The target is holo-[acyl-carrier-protein] synthase from Helicobacter.

Target sequence: MNIEVGTDIASIERMEKVINRHGFFFLKRFLLPSEIIMLNTRLDSKPSLILDNMGNTRLRVFDKTNLAYYEEYVSSTLWDLERDFRVGDYKLSSITAFWSLKEALSKAFGVGIGSLLGFYDICIYKDSLNKPYVALSLESKMNLETNNKYEIKQISASISHDSGFAIAVCAITYS

Starting minibinder sequence: MSEEEKRIMRLLRQLFARIKSRARQGKLKLSELSPSEKEHMEVLSPMGKKAFGEENFKKLVEEVMEEFEQ

The predicted pose of the binder on its target:
């Protein structure tokens, strides 16, 4: 079995300082609208914007220009969240874990966050048991497979936080 | 062509170029797509049908496939 692993650890306190300085703008710099909506603790009901509709199959590839079967909901909800932004409406540990997960994935691919794999090329979503999953944009999946000369079979992810830090691990199996 | 249409065409051409590179000892065959290539097409196909219309997109796919089969 061909496998690559990436890890990342990040300070929740450091993340808090950046968010307090830059506000909602900073969340938008590294999170998709669906991820921001997922991370907000005040929303009573959140539609699943990128869900695996299959019992045994999960979403692995997405169209980064169009999460938009829900485009009007996402646009209006994101507008309201930006207008009324309060850092207390978000779990800082979860935000920090999403940052670490995107960094860990870039390390597993060996490329870093950049032209082959940007923050918007990575979509984090969760199942009903709060387990994290990762989907890649079409562009990045193609470009990474070309660059690394393999085909991605599966991406597995895990996040945790404790004692002021968030950690993420990503494993890629390929052929 | 719109920016979305240009993006979809670029993605389609990238996919077939890769299929051709993998299959260059033989002719391009849809029944021989790898799991990754099938996955790409499954996501790309609805995008193309929405942007170009179903019949037009099917013609575009055939035209691009013929270009790479020469």
């Amino acid at each position: 079995m061909n496998i690559e692993v990436g890890t990342d650890i990040a300070s929740i306190e450091r993340m808090e300082k950046v968010i307090n300085r830059h506000g909602f703008f900073f969340l938008k710099r590294f999170l998709l609208p669906s991820e921001i909506i997922m991370l907000n603790t005040r929303l009573d009901s959140k539609p699943s914007l990128i869900l695996d509709n299959m019992g045994n199959t999960r979403l692995r590839v997405f169209d980064k220009t169009n999460l938009a079967y829900y485009e009007e909901y996402v646009s209006s909800t994101l507008w309201d969240l930006e207008r009324d932004f309060r850092v207390g409406d978000y779990k800082l540990s979860s935000i920090t874990a999403f940052w670490s997960l995107k960094e860990a994935l870039s390390k597993a691919f060996g490329v870093g966050i950049g032209s082959l794999l940007g923050f918007y090329d990575i979509c984090i979503y969760k199942d009903s048991l709060n387990k994290p999953y990762v989907a890649l944009s079409l562009e990045s999946k193609m470009n990474l497979e070309t660059n690394n000369k393999y085909e991605i079979k599966q991406i597995s992810a895990s996040i945790s936080h404790d004692s002021g830090f968030a950690i993420a691990v990503c494993a890629i199996t390929y052929s | 062509m719109s920016e979305e249409e240009k993006r979809i065409m670029r993605l389609l051409r990238q996919l077939f170029a890769r299929i051709k590179s993998r299959a260059r000892q033989g002719k391009l065959k849809l029944s021989e797509l790898s799991p990754s290539e099938k996955e790409h097409m499954e996501v790309l196909s609805p995008m193309g049908k929405k942007a170009f219309g179903e019949e037009n997109f099917k013609k575009l796919v055939e035209e691009v496939m013929e270009e790479f089969e020469q």

All structures and outcomes described here come from computational prediction, and none from experiment.

The first round applies R7->F + E39->S + V43->L to the binder, and the variant scores far below the starting design. Binder R7, on the first helix, forms salt bridges with target D63 and E139 and a hydrogen bond to T65. On the second helix, E39 pairs with target R60 and K141, while V43 rests against V61 and L138. The mutations remove charges from both helices and enlarge a hydrophobic contact residue. The variant cannot be placed reliably on the target, and the loss cannot be assigned to any one mutation.

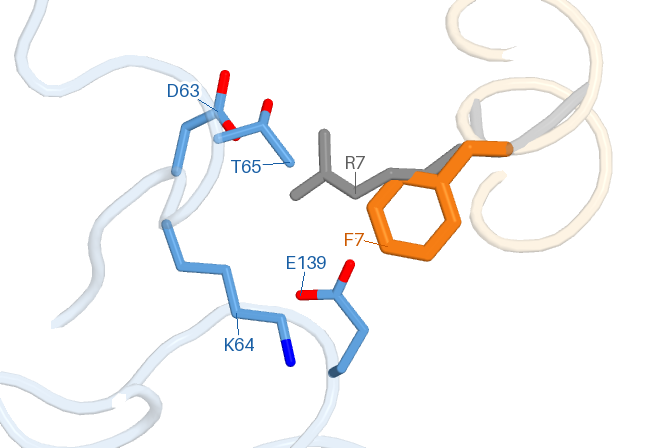
R7->F, overlaid on the starting pose near target D63, T65 and E139, with the old side chain in gray, the new one in orange and target residues in blue. Throughout, dashed lines are the polar contacts of just the one model drawn; the text follows the consensus of the predictions, so the two can differ.

In round two, L11->V is expected to reduce affinity sharply. Binder L11, one turn along from R7, lies against target L138 and E139. Valine is also hydrophobic, but it is shorter and its branching close to the backbone suits a helix less well. No dependable binding mode emerges, which suggests that this position needs the reach or helical preference of leucine as well as its nonpolar character.

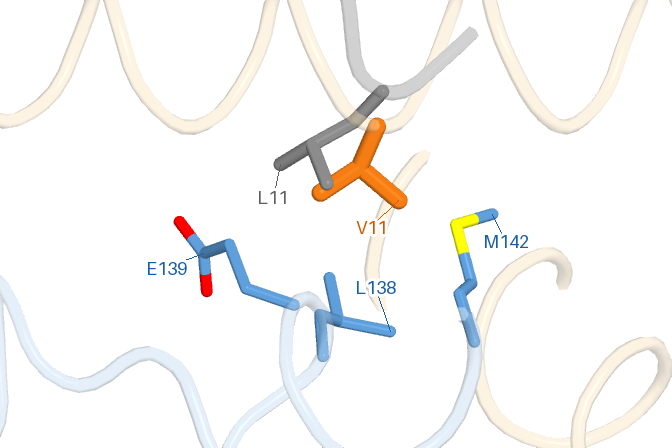
L11->V, overlaid on the starting pose beside target L138, E139 and M142.

Round three combines R7->K + H40->L + E54->G and is predicted to be severely damaging. Lysine keeps the charge at binder position 7 but lacks arginine's broad hydrogen-bonding head. Binder H40 lies against target L138, K141 and M142 and hydrogen-bonds to K141, a bond that a leucine side chain cannot make. Binder E54 has no consistent contact with the target, though glycine could weaken the third helix. Any of these may contribute to the uncertain placement of the variant.

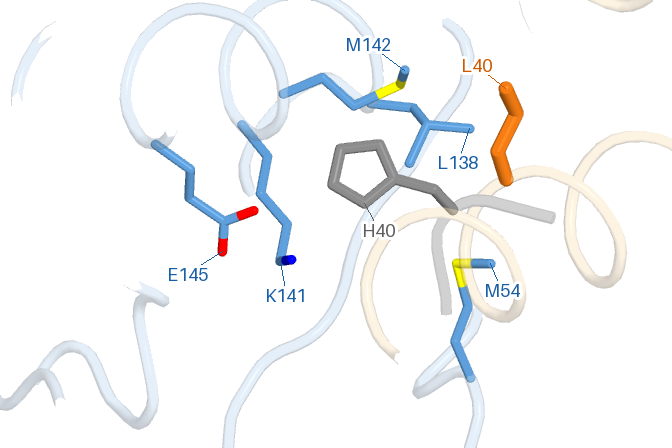
H40->L, with target M54, L138, K141, M142 and E145.

With R18->K + E39->K + H40->T, round four scores below the starting design. Binder R18 forms salt bridges with target E145 and E151, which lysine might reproduce only in part. The mutation at 39 puts a positive charge where target R60 and K141 had an acidic partner, and threonine at 40 offers less surface than histidine. Charge repulsion is a plausible cause, but the mutations are not separated and the new contacts cannot be determined.

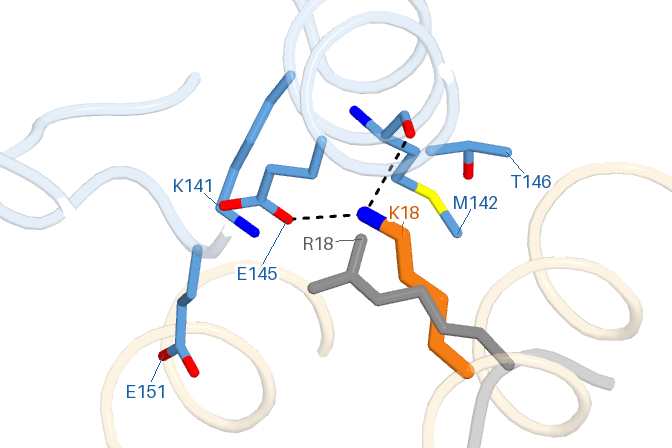
R18->K, with target K141, M142, E145, T146 and E151.

Round five brings E37->K + H40->Y + K50->Y, for which a large drop in affinity is expected. Binder E37 sits near the like charge of target E151, so lysine there looks sensible in isolation. However, tyrosine adds bulk at 40, where the binder already meets target L138, K141 and M142. Binder K50 only grazes target N66. The complex is too uncertain to show whether any benefit at 37 is masked by the other mutations.

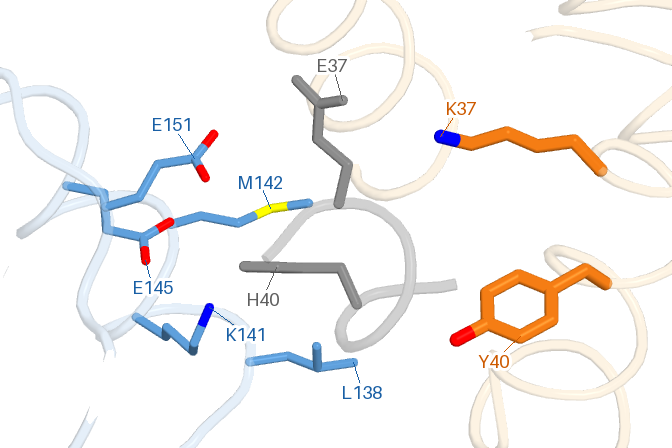
H40->Y and E37->K, overlaid on the starting pose near target L138, K141, M142 and E151.

In round six, S36->H is predicted to be advantageous. At the start of the binder's second helix, histidine keeps serine's hydrogen bonds to target K141 and E145 and its contact with E151. The differences appear elsewhere. Binder Q14 trades its contact with target M142 for a hydrogen bond to N143, and binder K50 gains a hydrogen bond to N66. Binder S34 loses its bond to target E151, but E37 is no longer close to that like charge. The gain may therefore come from a small resettling of the interface. This variant becomes the working design.

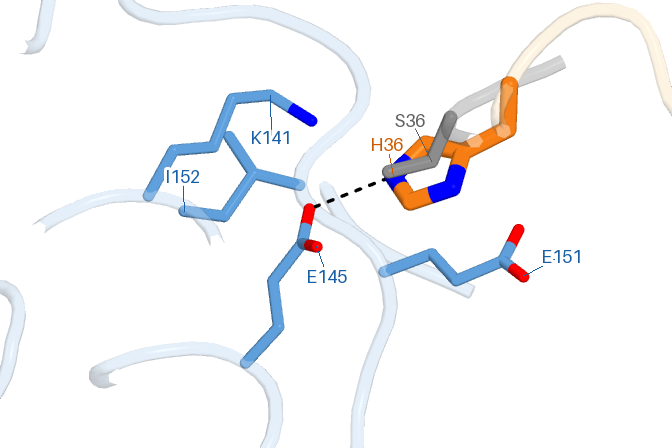
S36->H, with target K141, E145, E151 and I152.

Round seven makes the mutation H40->N, which scores below the working design. Asparagine preserves the hydrogen bond to target K141 and the contact with L138, but no longer touches M142. Binder E39 also loses its salt bridge to target R60 and its contact with V61, and binder E4 loses a hydrogen bond to T65. With histidine at 36, the smaller residue at 40 appears to leave the binder less well seated.

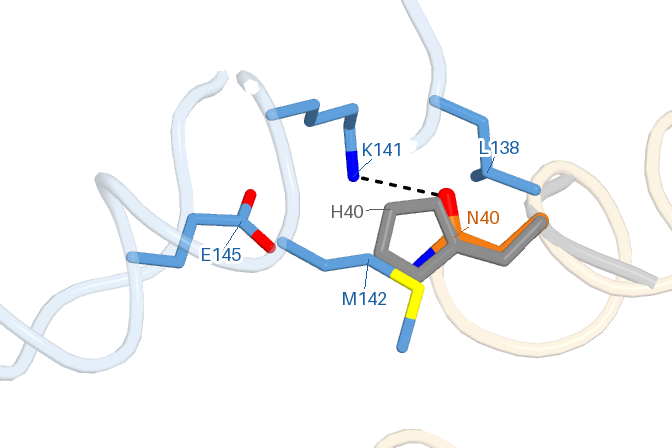
H40->N, with target L138, K141, M142 and E145.

A23->I + H36->S + V43->K, in round eight, is predicted to be highly damaging. Binder A23 is in a loop with no lasting target contact, and serine at 36 restores a residue already compatible with the interface. Binder V43 nestles against target V61, F62 and L138, a hydrophobic patch that would poorly accommodate a charge. Lysine there is the likeliest culprit, although it is not tested alone and no reliable complex is obtained.

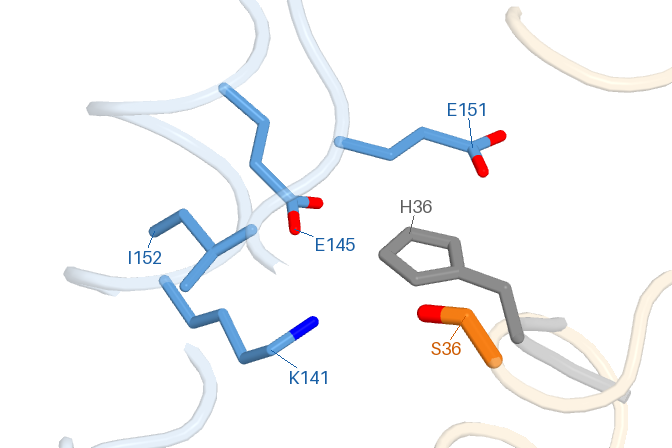
H36->S, overlaid on the working design's pose beside target K141, E145, E151 and I152.

Round nine alters the first helix with R7->G + L15->F + R18->P, and the result scores far below the working design. Glycine gives up the bonds from binder R7 to target D63, E139 and T65. Phenylalanine enlarges L15, which rests on target M142. Proline removes the salt bridge from R18 to target E145, along with hydrogen bonds to T146 and the M142 backbone. Glycine and proline also destabilize helices, so the lack of a defined binding mode could reflect the fold as well as the contacts.

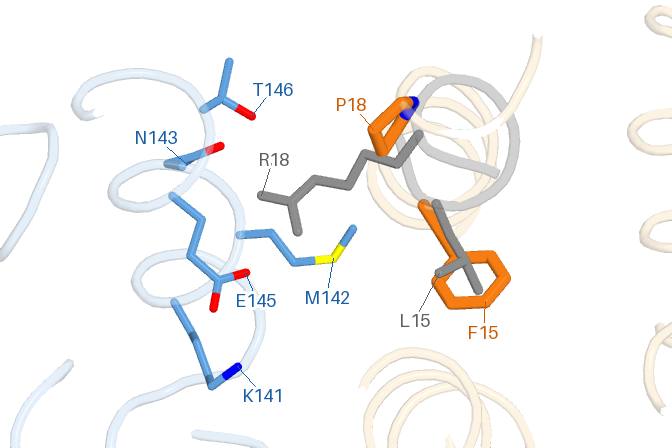
R18->P and L15->F, overlaid on the working design's pose near target K141, M142, E145 and T146.

In round ten, R7->I is expected to reduce affinity greatly. This isolates binder position 7. Isoleucine could supply some nonpolar contact with target T65, but it has no charge for D63 and E139 and no side-chain hydrogen-bond donor. The variant has no well-defined position on the target, consistent with arginine acting as an electrostatic anchor.

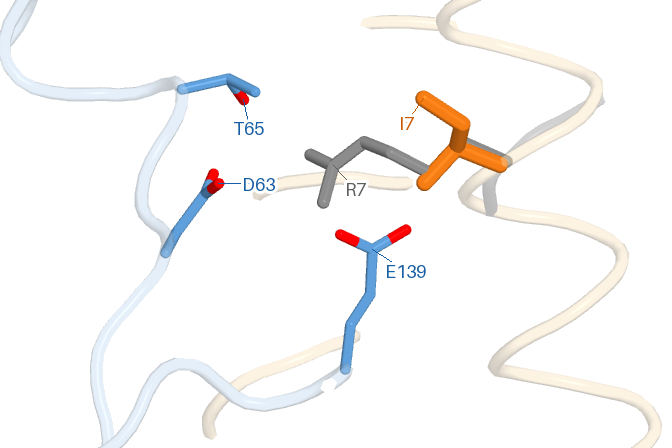
R7->I, overlaid on the working design's pose beside target D63, T65 and E139.

Round eleven tries R7->H, and the mutation is predicted to be very damaging. Histidine can form hydrogen bonds, but it is shorter than arginine and mostly uncharged at neutral pH. The binder's placement is again unresolved. Polarity alone seems insufficient: bridging target D63 and E139 probably takes both length and a full positive charge.

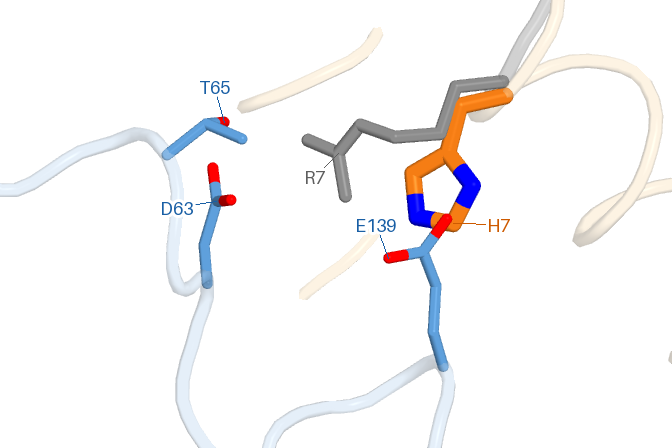
R7->H, overlaid on the working design's pose beside target D63, T65 and E139.

For E39->Y in round twelve, the expected outcome is a steep fall in affinity. Binder E39 forms salt bridges with target R60 and K141 while touching V61. An aromatic ring can associate with basic side chains, but it is bulkier and does not balance their charge. No convincing complex is found. The natural inference, which also fits the variants containing serine or lysine here, is that this site calls for an acid.

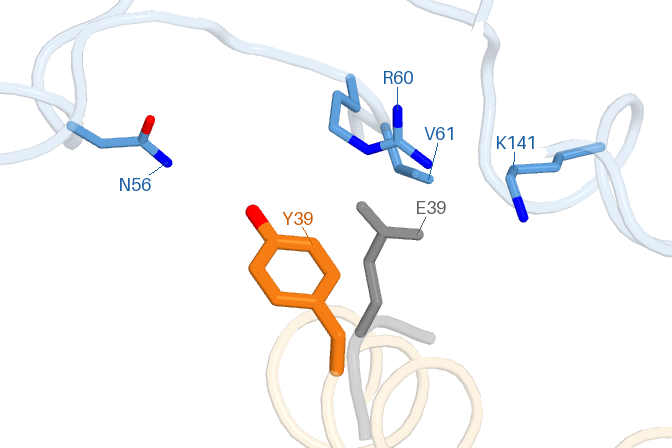
E39->Y, overlaid on the working design's pose near target N56, R60, V61 and K141.

Round thirteen introduces H36->S + K38->R + H40->N, a combination expected to enhance affinity substantially. Binder S36 keeps the bonds to target K141 and E145 and the contact with E151, and adds a backbone hydrogen bond to K141. N40 hydrogen-bonds to K141 and touches both L138 and M142. Binder Q14 regains its contact with target M142, and R18 exchanges its salt bridge to E145 for hydrogen bonds to the backbone of E145 and Y150. Binder V43 loses touch with target F62, and neither lysine nor arginine at 38 engages the target consistently.

In round seven, asparagine at 40 misses target M142 when paired with H36, yet here it keeps that contact. Compact residues at both 36 and 40, a helical turn apart, may let the helix settle more closely against target K141. An indirect contribution from R38 cannot be excluded, so the credit belongs to the combination. All three mutations pass into the working design.

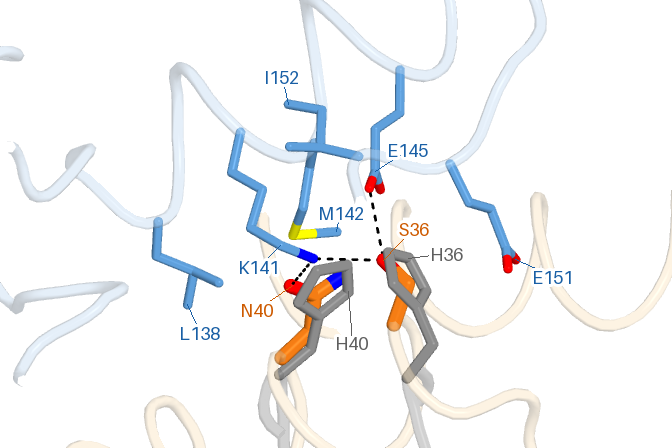
H36->S and H40->N, with target L138, K141, M142, E145 and E151.

In round fourteen, S34->T is predicted to be tolerated, scoring about level with the working design. This binder residue lies in the loop before the second helix and hydrogen-bonds to target E151. Threonine keeps the hydroxyl and the bond, and adds some contact with E151. The extra contact brings no clear gain, and serine stays.

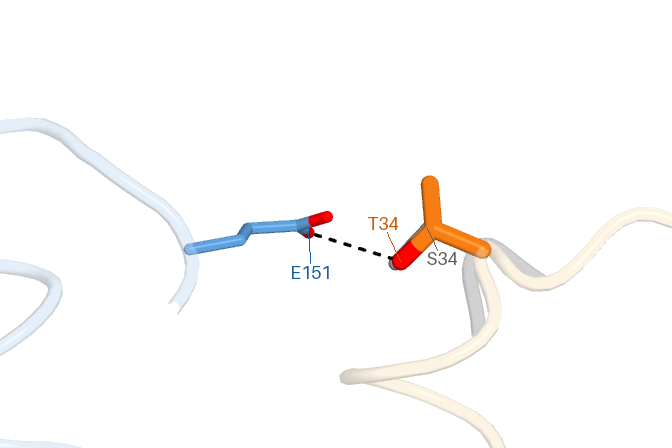
S34->T, with target E151.

Round fifteen, Q14->R + I19->V + N40->L, scores far below the working design. Binder Q14 touches target M142 and hydrogen-bonds to N143, and arginine changes both its length and its charge. Binder I19 has no regular target contact. Leucine at 40 resembles asparagine in size but cannot make its side-chain hydrogen bond to target K141. The outcome echoes round three, which also contains L40, but in both cases other mutations are present and the binding mode is undetermined.

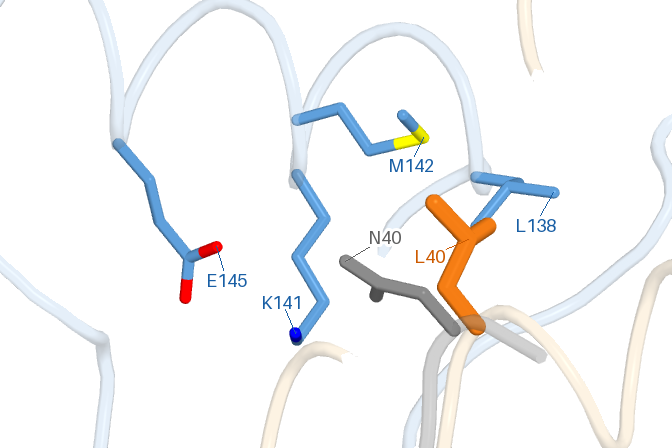
N40->L, overlaid on the working design's pose near target L138, K141, M142 and E145.

In round sixteen, R18->N + S36->H + E37->H is expected to reduce affinity markedly. Binder N18 hydrogen-bonds to target T146 in place of arginine's bonds to the E145 and Y150 backbone. H36 still bonds to target K141 and E145 but lacks the backbone hydrogen bond to K141, and H37 removes the like charge near E151 while making little contact itself. Binder S34 loses its bond to target E151, and E39 parts from R60. New bonds from binder Q14 to target T146 and the M142 backbone, and a contact between binder R22 and target E151, apparently do not compensate. As in round seven, H36 together with N40 coincides with loss of the R60 salt bridge, which hints that positions 36 and 40 are coupled.

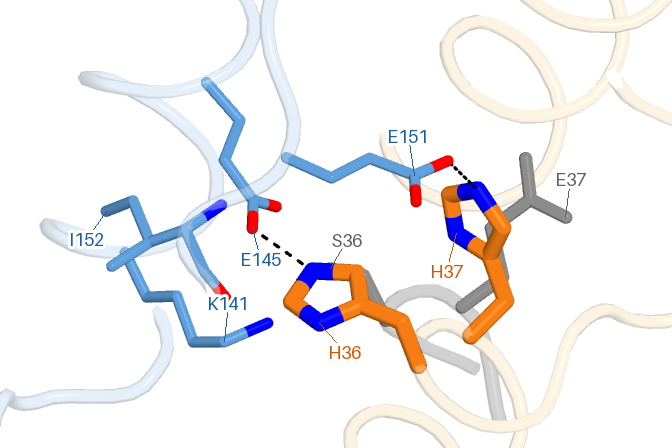
S36->H and E37->H, with target K141, E145, E151 and I152.

The best design is that of round thirteen. It differs from the start only by K38->R + H40->N, scores far above it and has a confidently predicted interface.

Final sequence: MSEEEKRIMRLLRQLFARIKSRARQGKLKLSELSPSERENMEVLSPMGKKAFGEENFKKLVEEVMEEFEQ

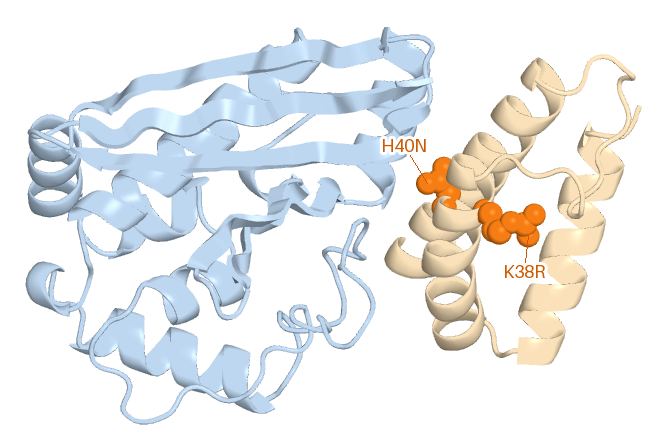
The final complex, with the target in pale blue, the binder in pale orange and the side chains that differ from the start as orange spheres.

For this target, the predictions favor a hydrophobic center flanked by matched charges. The binder should present arginine at 7 to target D63, E139 and T65, and glutamate at 39 to target R60 and K141. Leucine is preferred to valine at 11, and L15, V43 and L44 cover target M142, V61 and L138. Binder Q14 bonds to target N143, and R18 reaches the backbone of E145 and Y150, though neither is tested alone. Around target K141 and E145, the favored arrangement is a pair of compact hydrogen-bonding residues, S36 and N40, in a design that also carries R38. Either serine or threonine serves at 34, facing target E151.

The predictions argue most directly against removing the charge at binder position 7 or 39, shortening L11, or pairing H36 with N40. Evidence from combined mutations also discourages leucine or tyrosine at 40, lysine at 43, and glycine or proline within the helices.